# Recognition of a Sinorhizobium DUF982 protein by an antibody Fv

A histidine in a short loop between helices marks the binding site on this target, a DUF982 domain-containing protein from Sinorhizobium. A leucine follows it, a pair of glutamates lies on the preceding helix, and the next helix offers a largely nonpolar face.

Target sequence: MSAGPWSECVVVRSGDGTLVFVSTTSEALAMLQEAWPRRKGPAYHAAVSACEEVLSGHLAPYVARIAFLDASREAGIAVAP

Starting Fv: VH: QVQLVQSGAEVKKPGASVKVSCKASGYTFTDYAMHWVRQAPGQGLEWIGYIIIGYDYIYYNQKFKNRVTMTRDTSTSTAYMELSRLRSEDTAVYYCARGLPFSSPSYRAMDIWGQGTTLTVSS VL: DIQMTQSPSSLSASVGDRVTITCKASQSLILRGTNKLNWYQQKPGKAPKLLIYAASSLQSGVPSRFSGSGSGTDFTLTISPVQAEDFATYYCQQYVSPTLTFGAGTKLELK

A model of the two together, with the target as the first chain:
Amino acid sequence: MSAGPWSECVVVRSGDGTLVFVSTTSEALAMLQEAWPRRKGPAYHAAVSACEEVLSGHLAPYVARIAFLDASREAGIAVAP
Amino acid sequence: QVQLVQSGAEVKKPGASVKVSCKASGYTFTDYAMHWVRQAPGQGLEWIGYIIIGYDYIYYNQKFKNRVTMTRDTSTSTAYMELSRLRSEDTAVYYCARGLPFSSPSYRAMDIWGQGTTLTVSS
Amino acid sequence: DIQMTQSPSSLSASVGDRVTITCKASQSLILRGTNKLNWYQQKPGKAPKLLIYAASSLQSGVPSRFSGSGSGTDFTLTISPVQAEDFATYYCQQYVSPTLTFGAGTKLELK
Repeated sequence: MSAGPWSECVVVRSGDGTLVFVSTTSEALAMLQEAWPRRKGPAYHAAVSACEEVLSGHLAPYVARIAFLDASREAGIAVAP
Repeated sequence: QVQLVQSGAEVKKPGASVKVSCKASGYTFTDYAMHWVRQAPGQGLEWIGYIIIGYDYIYYNQKFKNRVTMTRDTSTSTAYMELSRLRSEDTAVYYCARGLPFSSPSYRAMDIWGQGTTLTVSS
Repeated sequence: DIQMTQSPSSLSASVGDRVTITCKASQSLILRGTNKLNWYQQKPGKAPKLLIYAASSLQSGVPSRFSGSGSGTDFTLTISPVQAEDFATYYCQQYVSPTLTFGAGTKLELK
């Protein structure tokens, strides 16, 4: 269950400096759970919650995208336009 | 202090509309969901829907979907619920209720409630 | 929609008693390893008050004489010992499905 693709992807910079293009809620949740920077603030926790709720059918996918983007900005890994 | 203050009692005729306001204070309005719940005289609780304030995400109970509109104004920290095409069965007390923080997996638990707005629909 | 059945519909108790109220769901309330069930207290003319969320987590400011238990489809609210201020109506509520539903309520009355 991928809950996506999102209408627009979110681009983040991984630990090795490469760009990762995230386009589904399950991809976002996997990254939050397995490959996230050490410091995890309120936006990180909101993104995990939003992704889990989208994958359970409780929220629309765009909520997970916005929350994931906010978490990426909090973590300093979002690629700004 | 966290507080939800609702608009006053309403008396309406069948076919009319009502708009109830819920002004929040004492917390960061955009971090929470706002629920609307009603209770007919002598009856139990019935959930109408919610809005996740920060994301402007709205979900309505299907029973009300064609007659209810939920909105919010973040500049005044106020949520609104409008119910149209009123029937006598819509006579109830209408509550707004804040969920736990959206960052919580339990954000759909309602921890702070407004005082209620009594709606009477009679011919 | 998930139907929530509370029992009993009403009961009488004395101050000091142990009271149990049950709530049964038409389908499992377990989602991602936790039970999505809340308990509320409502006194006449007042708004409901959250007592317990996630089936067993006590809300801040709620006395420890309230406890929640159960899993899946069967849940219990326990009040022990009952105090004078506990005479009220109690509602369970599920939050597994997109549409939230409440039980019909259980009225706790002074014997």

All structures and binding outcomes here are computational estimates, and none has been measured. Antibody residues carry the prefix HC (heavy chain) or LC (light chain), and residues without one belong to the target. Numbering runs sequentially along each chain. Each mutant is compared with the template, the best design up to that point.

## HC Phe102Leu

The HC Phe102Leu replacement is predicted to weaken binding. In CDR-H3, the phenylalanine rests against Ala50 and Leu59 while its backbone hydrogen-bonds to Ser49. The mutant cannot be placed reliably on the target. Leucine is also hydrophobic, but may be too small to stand in for the ring.

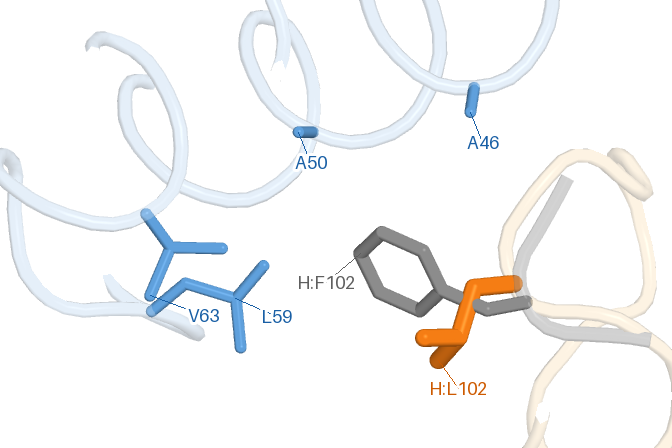
HC Phe102Leu is overlaid on the template pose near Ala46, Ala50, Leu59 and Val63, with the old side chain gray, the new one orange and target residues blue. In every panel, a dashed line is a polar contact in that particular model; a bond that most other predictions lack is treated as absent in the text.

## LC Pro98Lys

With LC Pro98Lys, the Fv is predicted to bind better, and this mutant becomes the template. Both side chains lie against His58 from CDR-L3, and LC Leu31 loses its contact with Ser56. The contacts do not explain the gain, though removing proline may relax the loop.

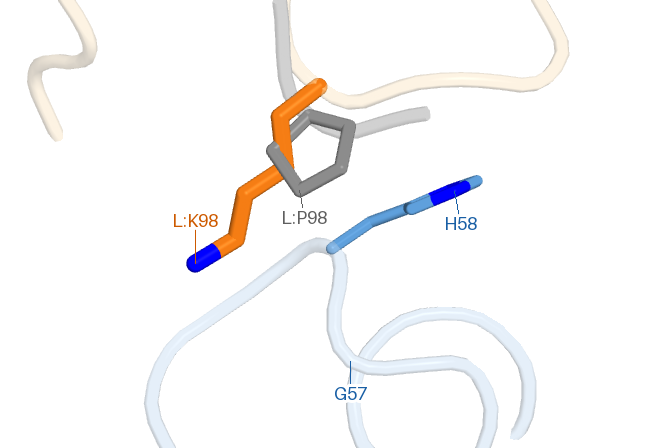
LC Pro98Lys is shown beside Gly57 and His58.

## HC Phe102Leu + HC Ser103Asn

Combining HC Phe102Leu + HC Ser103Asn is expected to reduce affinity greatly. In the template, the phenylalanine covers Ala46, Ala50 and Leu59, and the serine fits against His45 and Ala46. No dependable binding geometry emerges for the mutant. Asparagine may crowd the helix, but its share of the loss is not isolated.

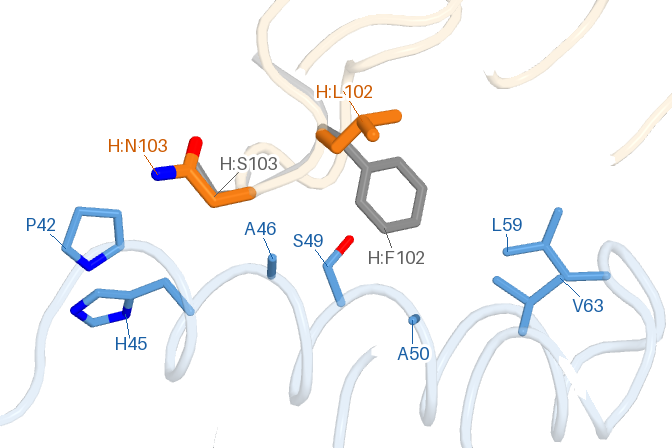
HC Phe102Leu + HC Ser103Asn appear with target residues including His45, Ala46, Ala50 and Leu59.

## HC Tyr50Lys + HC Ser103Lys

The HC Tyr50Lys + HC Ser103Lys mutant underperforms badly in silico. The original tyrosine, in CDR-H2, grazes His58 and Leu59, while the serine sits close to His45 and Ala46. Long, charged side chains may suit neither place, although the mutant's placement is uncertain and either replacement could be responsible.

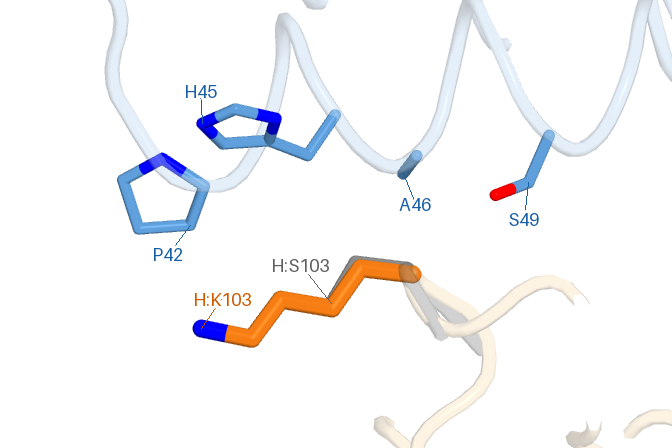
HC Ser103Lys is shown near Pro42, His45, Ala46 and Ser49.

## HC Ile52Met

HC Ile52Met is predicted to weaken binding sharply. This CDR-H2 isoleucine meets Leu59, whereas the methionine mutant has no well-defined position on the target. Because both side chains are nonpolar, shape is the likelier cause: a long, flexible chain replaces a compact, branched one.

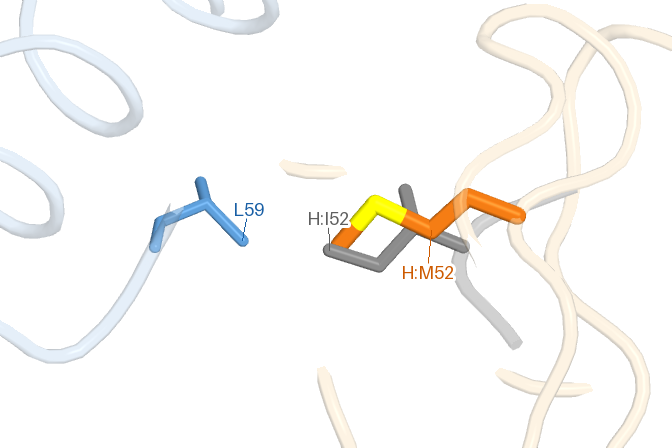
HC Ile52Met is drawn next to Leu59.

## HC Gly54Arg

Introducing HC Gly54Arg is expected to enhance affinity, and the replacement is carried forward. Glycine makes no lasting contact, while arginine just reaches Asp70, suggesting a loose attraction between opposite charges. Elsewhere, HC Arg108 settles against His58 and LC Leu31 regains Ser56, although HC Ser103 loses Ala46.

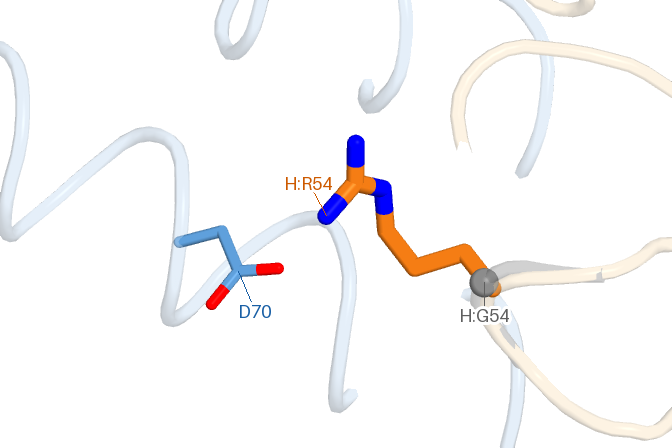
HC Gly54Arg is shown with Asp70.

## HC Tyr55Pro

An Fv bearing HC Tyr55Pro is predicted to bind far worse. The tyrosine spans Val63, Ile66 and Ala67, and its backbone hydrogen-bonds to Tyr62. Proline touches Tyr62, Val63 and Ile66 but gives up Ala67 and the hydrogen bond. These losses apparently outweigh a new salt bridge from HC Arg54 to Asp70.

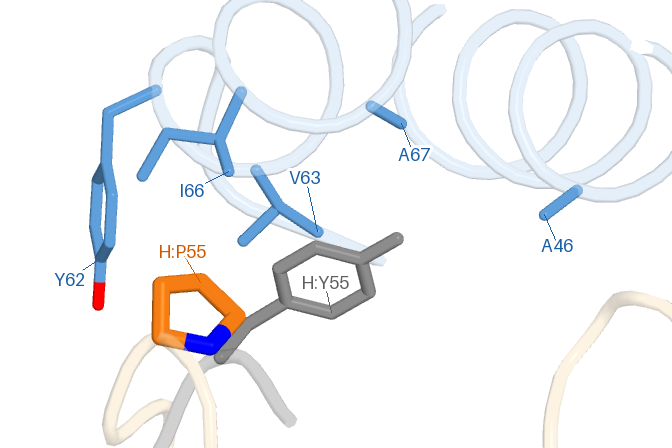
HC Tyr55Pro appears among Ala46, Tyr62, Val63, Ile66 and Ala67.

## LC Lys98Pro

The reversion LC Lys98Pro underperforms the template by a wide margin in silico. Proline contacts His58 just as lysine does, so the contacts again offer no explanation. The preference for lysine nevertheless holds both with and without HC Arg54.

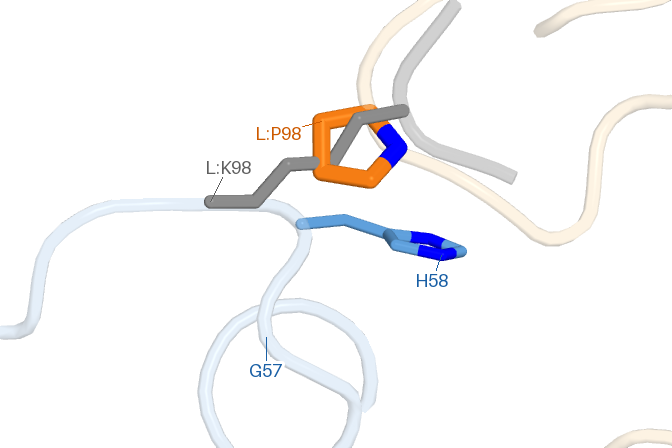
LC Lys98Pro is drawn beside Gly57 and His58.

## LC Lys98Tyr

LC Lys98Tyr is expected to reduce affinity markedly. Tyrosine keeps the His58 contact, lies against Gly57 and hydrogen-bonds to that residue's backbone, and HC Arg54 gains a salt bridge to Asp70. However, HC Tyr57 loses its hydrogen bond to the His58 backbone and its contact with Ala60. The new ring may gain its hold at the heavy chain's expense.

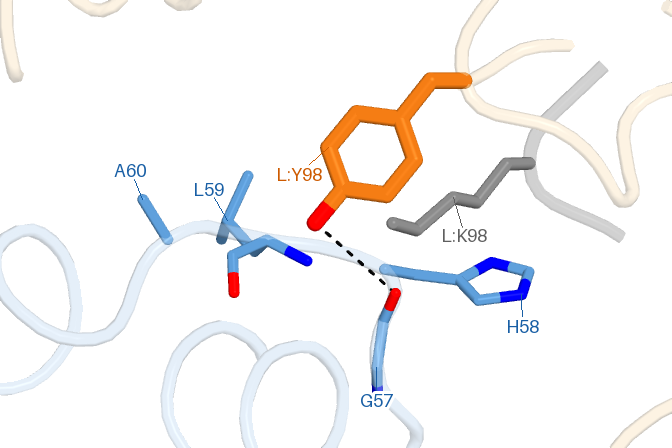
LC Lys98Tyr is shown along the target loop from Gly57 to Ala60.

## HC Ile52Val + HC Pro105Gly

Together, HC Ile52Val + HC Pro105Gly are predicted to strengthen binding greatly, and both enter the template. Valine only brushes Leu59, where isoleucine was in full contact, and glycine skims Ser49, where proline had no stable partner.

The clearer gains lie nearby: HC Tyr50 hydrogen-bonds to the His58 backbone, HC Ser103 recovers Ala46, and HC Tyr107 reaches Leu59. Less bulk or a more pliable CDR-H3 may let these neighbors settle, but neither replacement can be credited alone.

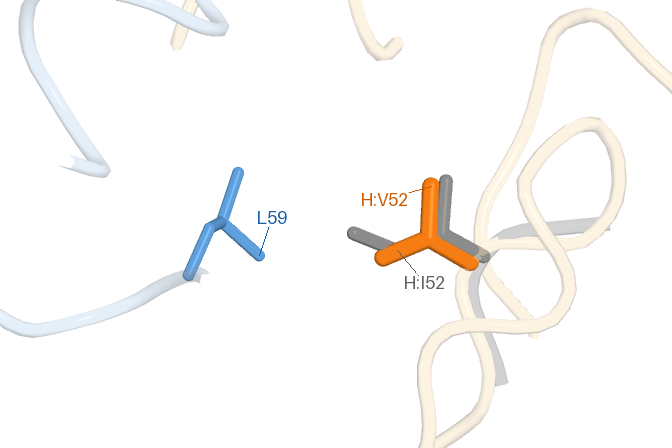
HC Ile52Val is shown next to Leu59.

## LC Arg32Phe

The LC Arg32Phe mutant is predicted to bind much worse. From CDR-L1, arginine forms salt bridges with Glu52 and Glu53 and hydrogen-bonds to Ser56 and the Glu52 backbone. Phenylalanine merely leans on Glu52, and LC Leu31 loses Ser56. A nonpolar ring seems a poor match for this acidic patch.

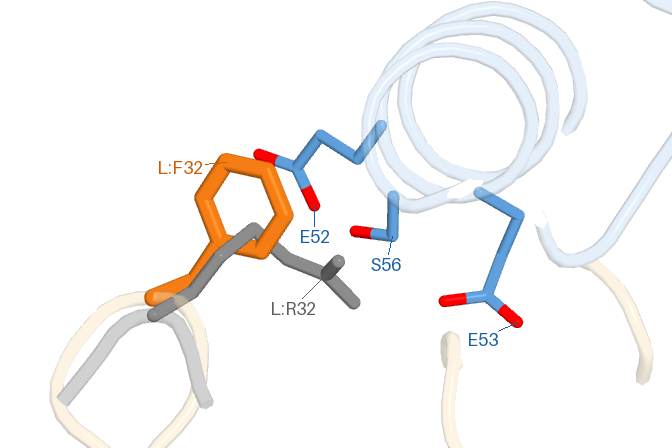
LC Arg32Phe appears with Glu52, Glu53 and Ser56.

## HC Tyr107Gly

For HC Tyr107Gly, a large reduction in affinity is expected. This CDR-H3 tyrosine hydrogen-bonds to Glu53 and lies across Glu53 and Leu59, contacts that glycine cannot maintain. The hydrogen bond from HC Arg108 to His58 is among further losses, suggesting that the ring also steadies its neighbors.

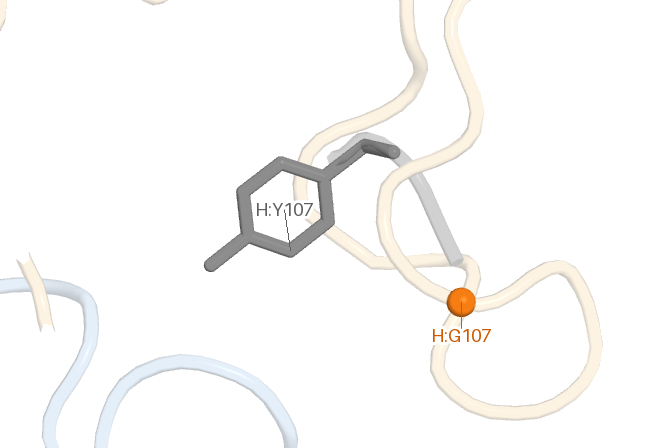
HC Tyr107Gly is shown with the template overlaid on the mutant pose and no target residue near enough to draw.

## HC Ser103Pro

In silico, HC Ser103Pro underperforms severely. Serine's contacts with His45 and Ala46 vanish and the Fv shifts on the target. HC Tyr50, HC Tyr55 and HC Tyr57 all lose hydrogen bonds, so a backbone constraint in CDR-H3 appears to be felt as far away as CDR-H2.

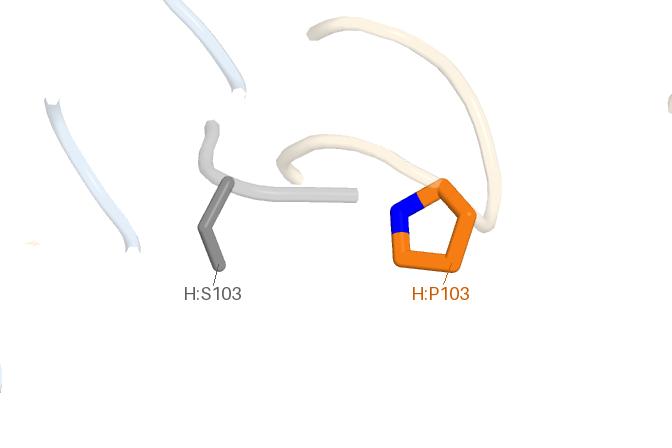
HC Ser103Pro is drawn with the template laid onto the mutant pose and no target residue in range.

## HC Tyr57Leu

The replacement HC Tyr57Leu is predicted to weaken binding greatly. This CDR-H2 tyrosine hydrogen-bonds to the His58 backbone while nestling among Leu59, Ala60, Tyr62 and Val63. Leucine has neither ring nor hydroxyl, which may be why the mutant yields no trustworthy model of the complex.

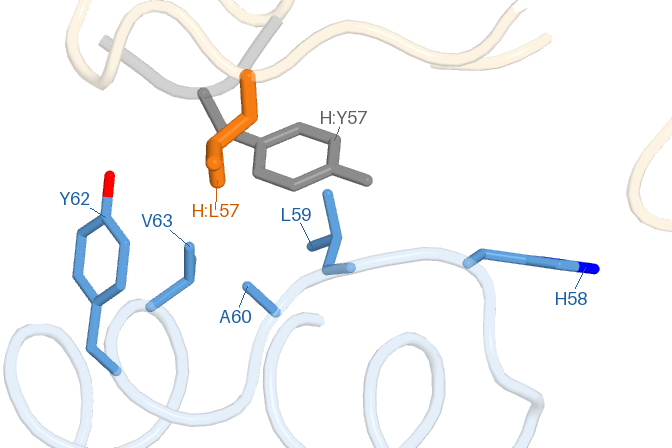
HC Tyr57Leu appears among His58, Leu59, Ala60, Tyr62 and Val63.

## HC Val52Gln + HC Arg54Thr

With HC Val52Gln + HC Arg54Thr, the Fv is predicted to bind far worse. The template residues make only glancing contact with Leu59 and Asp70, respectively, and the mutant's orientation is unresolved. A longer, polar side chain beside Leu59 or the loss of positive charge near Asp70 could each contribute.

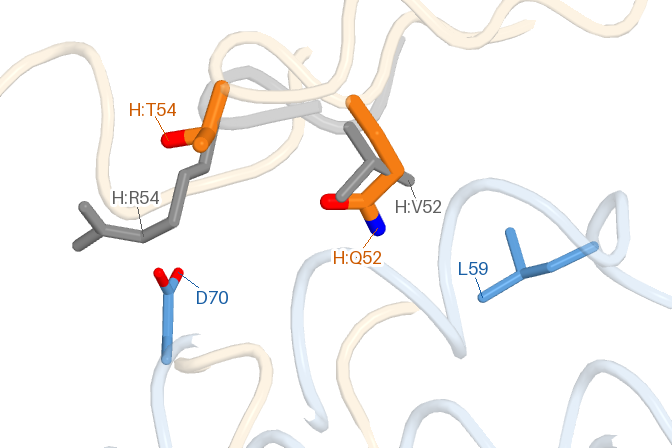
HC Val52Gln + HC Arg54Thr are shown with Leu59 and Asp70.

## HC Tyr55Trp

HC Tyr55Trp is expected to reduce affinity steeply. Tryptophan still covers Val63, Ile66 and Ala67, but the backbone hydrogen bond to Tyr62 is lost, as with proline, and HC Tyr107 leaves Leu59. Covering the nonpolar face seems insufficient unless the backbone also stays in register.

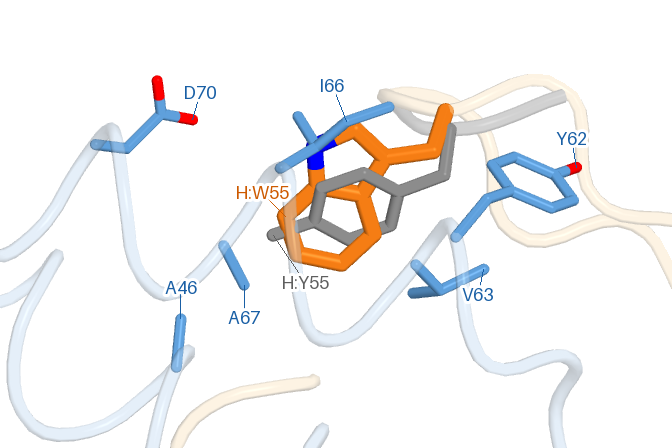
HC Tyr55Trp is drawn near Ala46, Tyr62, Val63, Ile66, Ala67 and Asp70.

## LC Arg32Leu

The LC Arg32Leu mutant underperforms in silico. Leucine stays against Glu52 but forfeits arginine's salt bridges and hydrogen bonds, and LC Leu31 again loses Ser56. This supports a preference for positive charge here, though the contacts do not show why leucine costs less than phenylalanine.

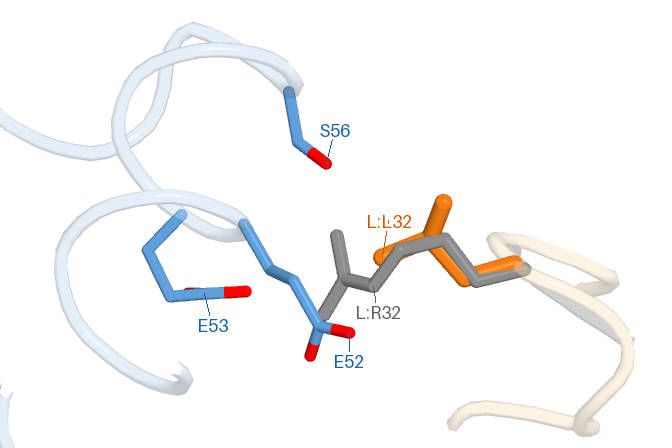
LC Arg32Leu is shown beside Glu52, Glu53 and Ser56.

## HC Tyr57Val

Introducing HC Tyr57Val is predicted to weaken binding severely. Valine retains Tyr62 and Val63 but no longer engages His58, Leu59 or Ala60. HC Tyr50 and HC Tyr55 also lose their hydrogen bonds. Taken with the leucine mutant, this suggests that tyrosine's reach is needed to span the target's loop and helix.

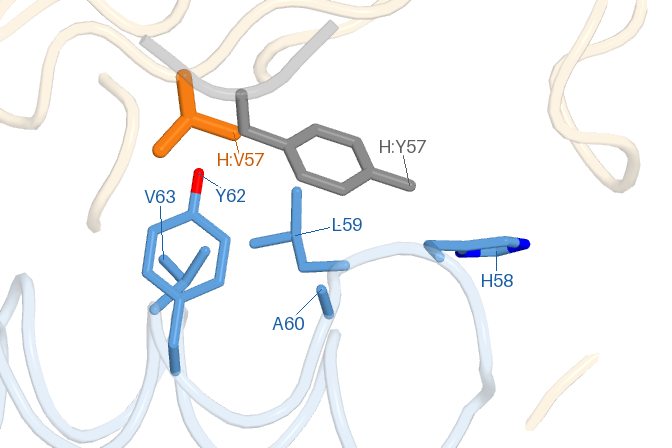
HC Tyr57Val appears with His58, Leu59, Ala60, Tyr62 and Val63.

## The resulting Fv and the preferences of the site

The best design carries HC Ile52Val + HC Gly54Arg + HC Pro105Gly + LC Pro98Lys. It is predicted to bind far better than the starting Fv, and its interface is modelled with confidence.

Final Fv: VH: QVQLVQSGAEVKKPGASVKVSCKASGYTFTDYAMHWVRQAPGQGLEWIGYIVIRYDYIYYNQKFKNRVTMTRDTSTSTAYMELSRLRSEDTAVYYCARGLPFSSGSYRAMDIWGQGTTLTVSS VL: DIQMTQSPSSLSASVGDRVTITCKASQSLILRGTNKLNWYQQKPGKAPKLLIYAASSLQSGVPSRFSGSGSGTDFTLTISPVQAEDFATYYCQQYVSKTLTFGAGTKLELK

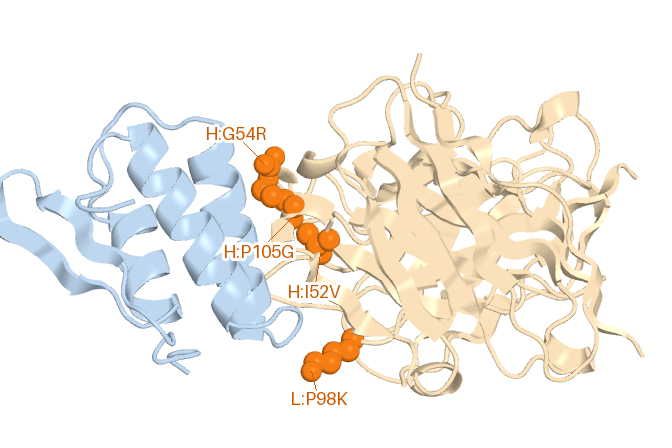
The whole final complex shows the target in pale blue and the Fv in pale orange, with side chains that differ from the start as orange spheres.

The predictions favor a binder that surrounds His58 and Leu59 with aromatic side chains. HC Tyr50 and HC Tyr57 hydrogen-bond to the loop backbone, HC Phe102 and HC Tyr107 link Leu59 to the preceding helix, and HC Tyr55 covers the following helix. The glutamates call for positive charge, supplied by LC Arg32 and, in the modelled contacts, HC Arg108.

Around this core, the predictions favor arginine at HC 54, lysine at LC 98 and a small serine at HC 103, along with the pairing of compact valine at HC 52 and glycine at HC 105. They disfavor aliphatic replacements for the contact rings, tryptophan at HC 55, methionine at HC 52, nonpolar residues at LC 32, and proline at HC 55, HC 103 or LC 98. Even added contacts, such as those of tyrosine at LC 98, appear best avoided when they cost CDR-H2 a hydrogen bond to the target.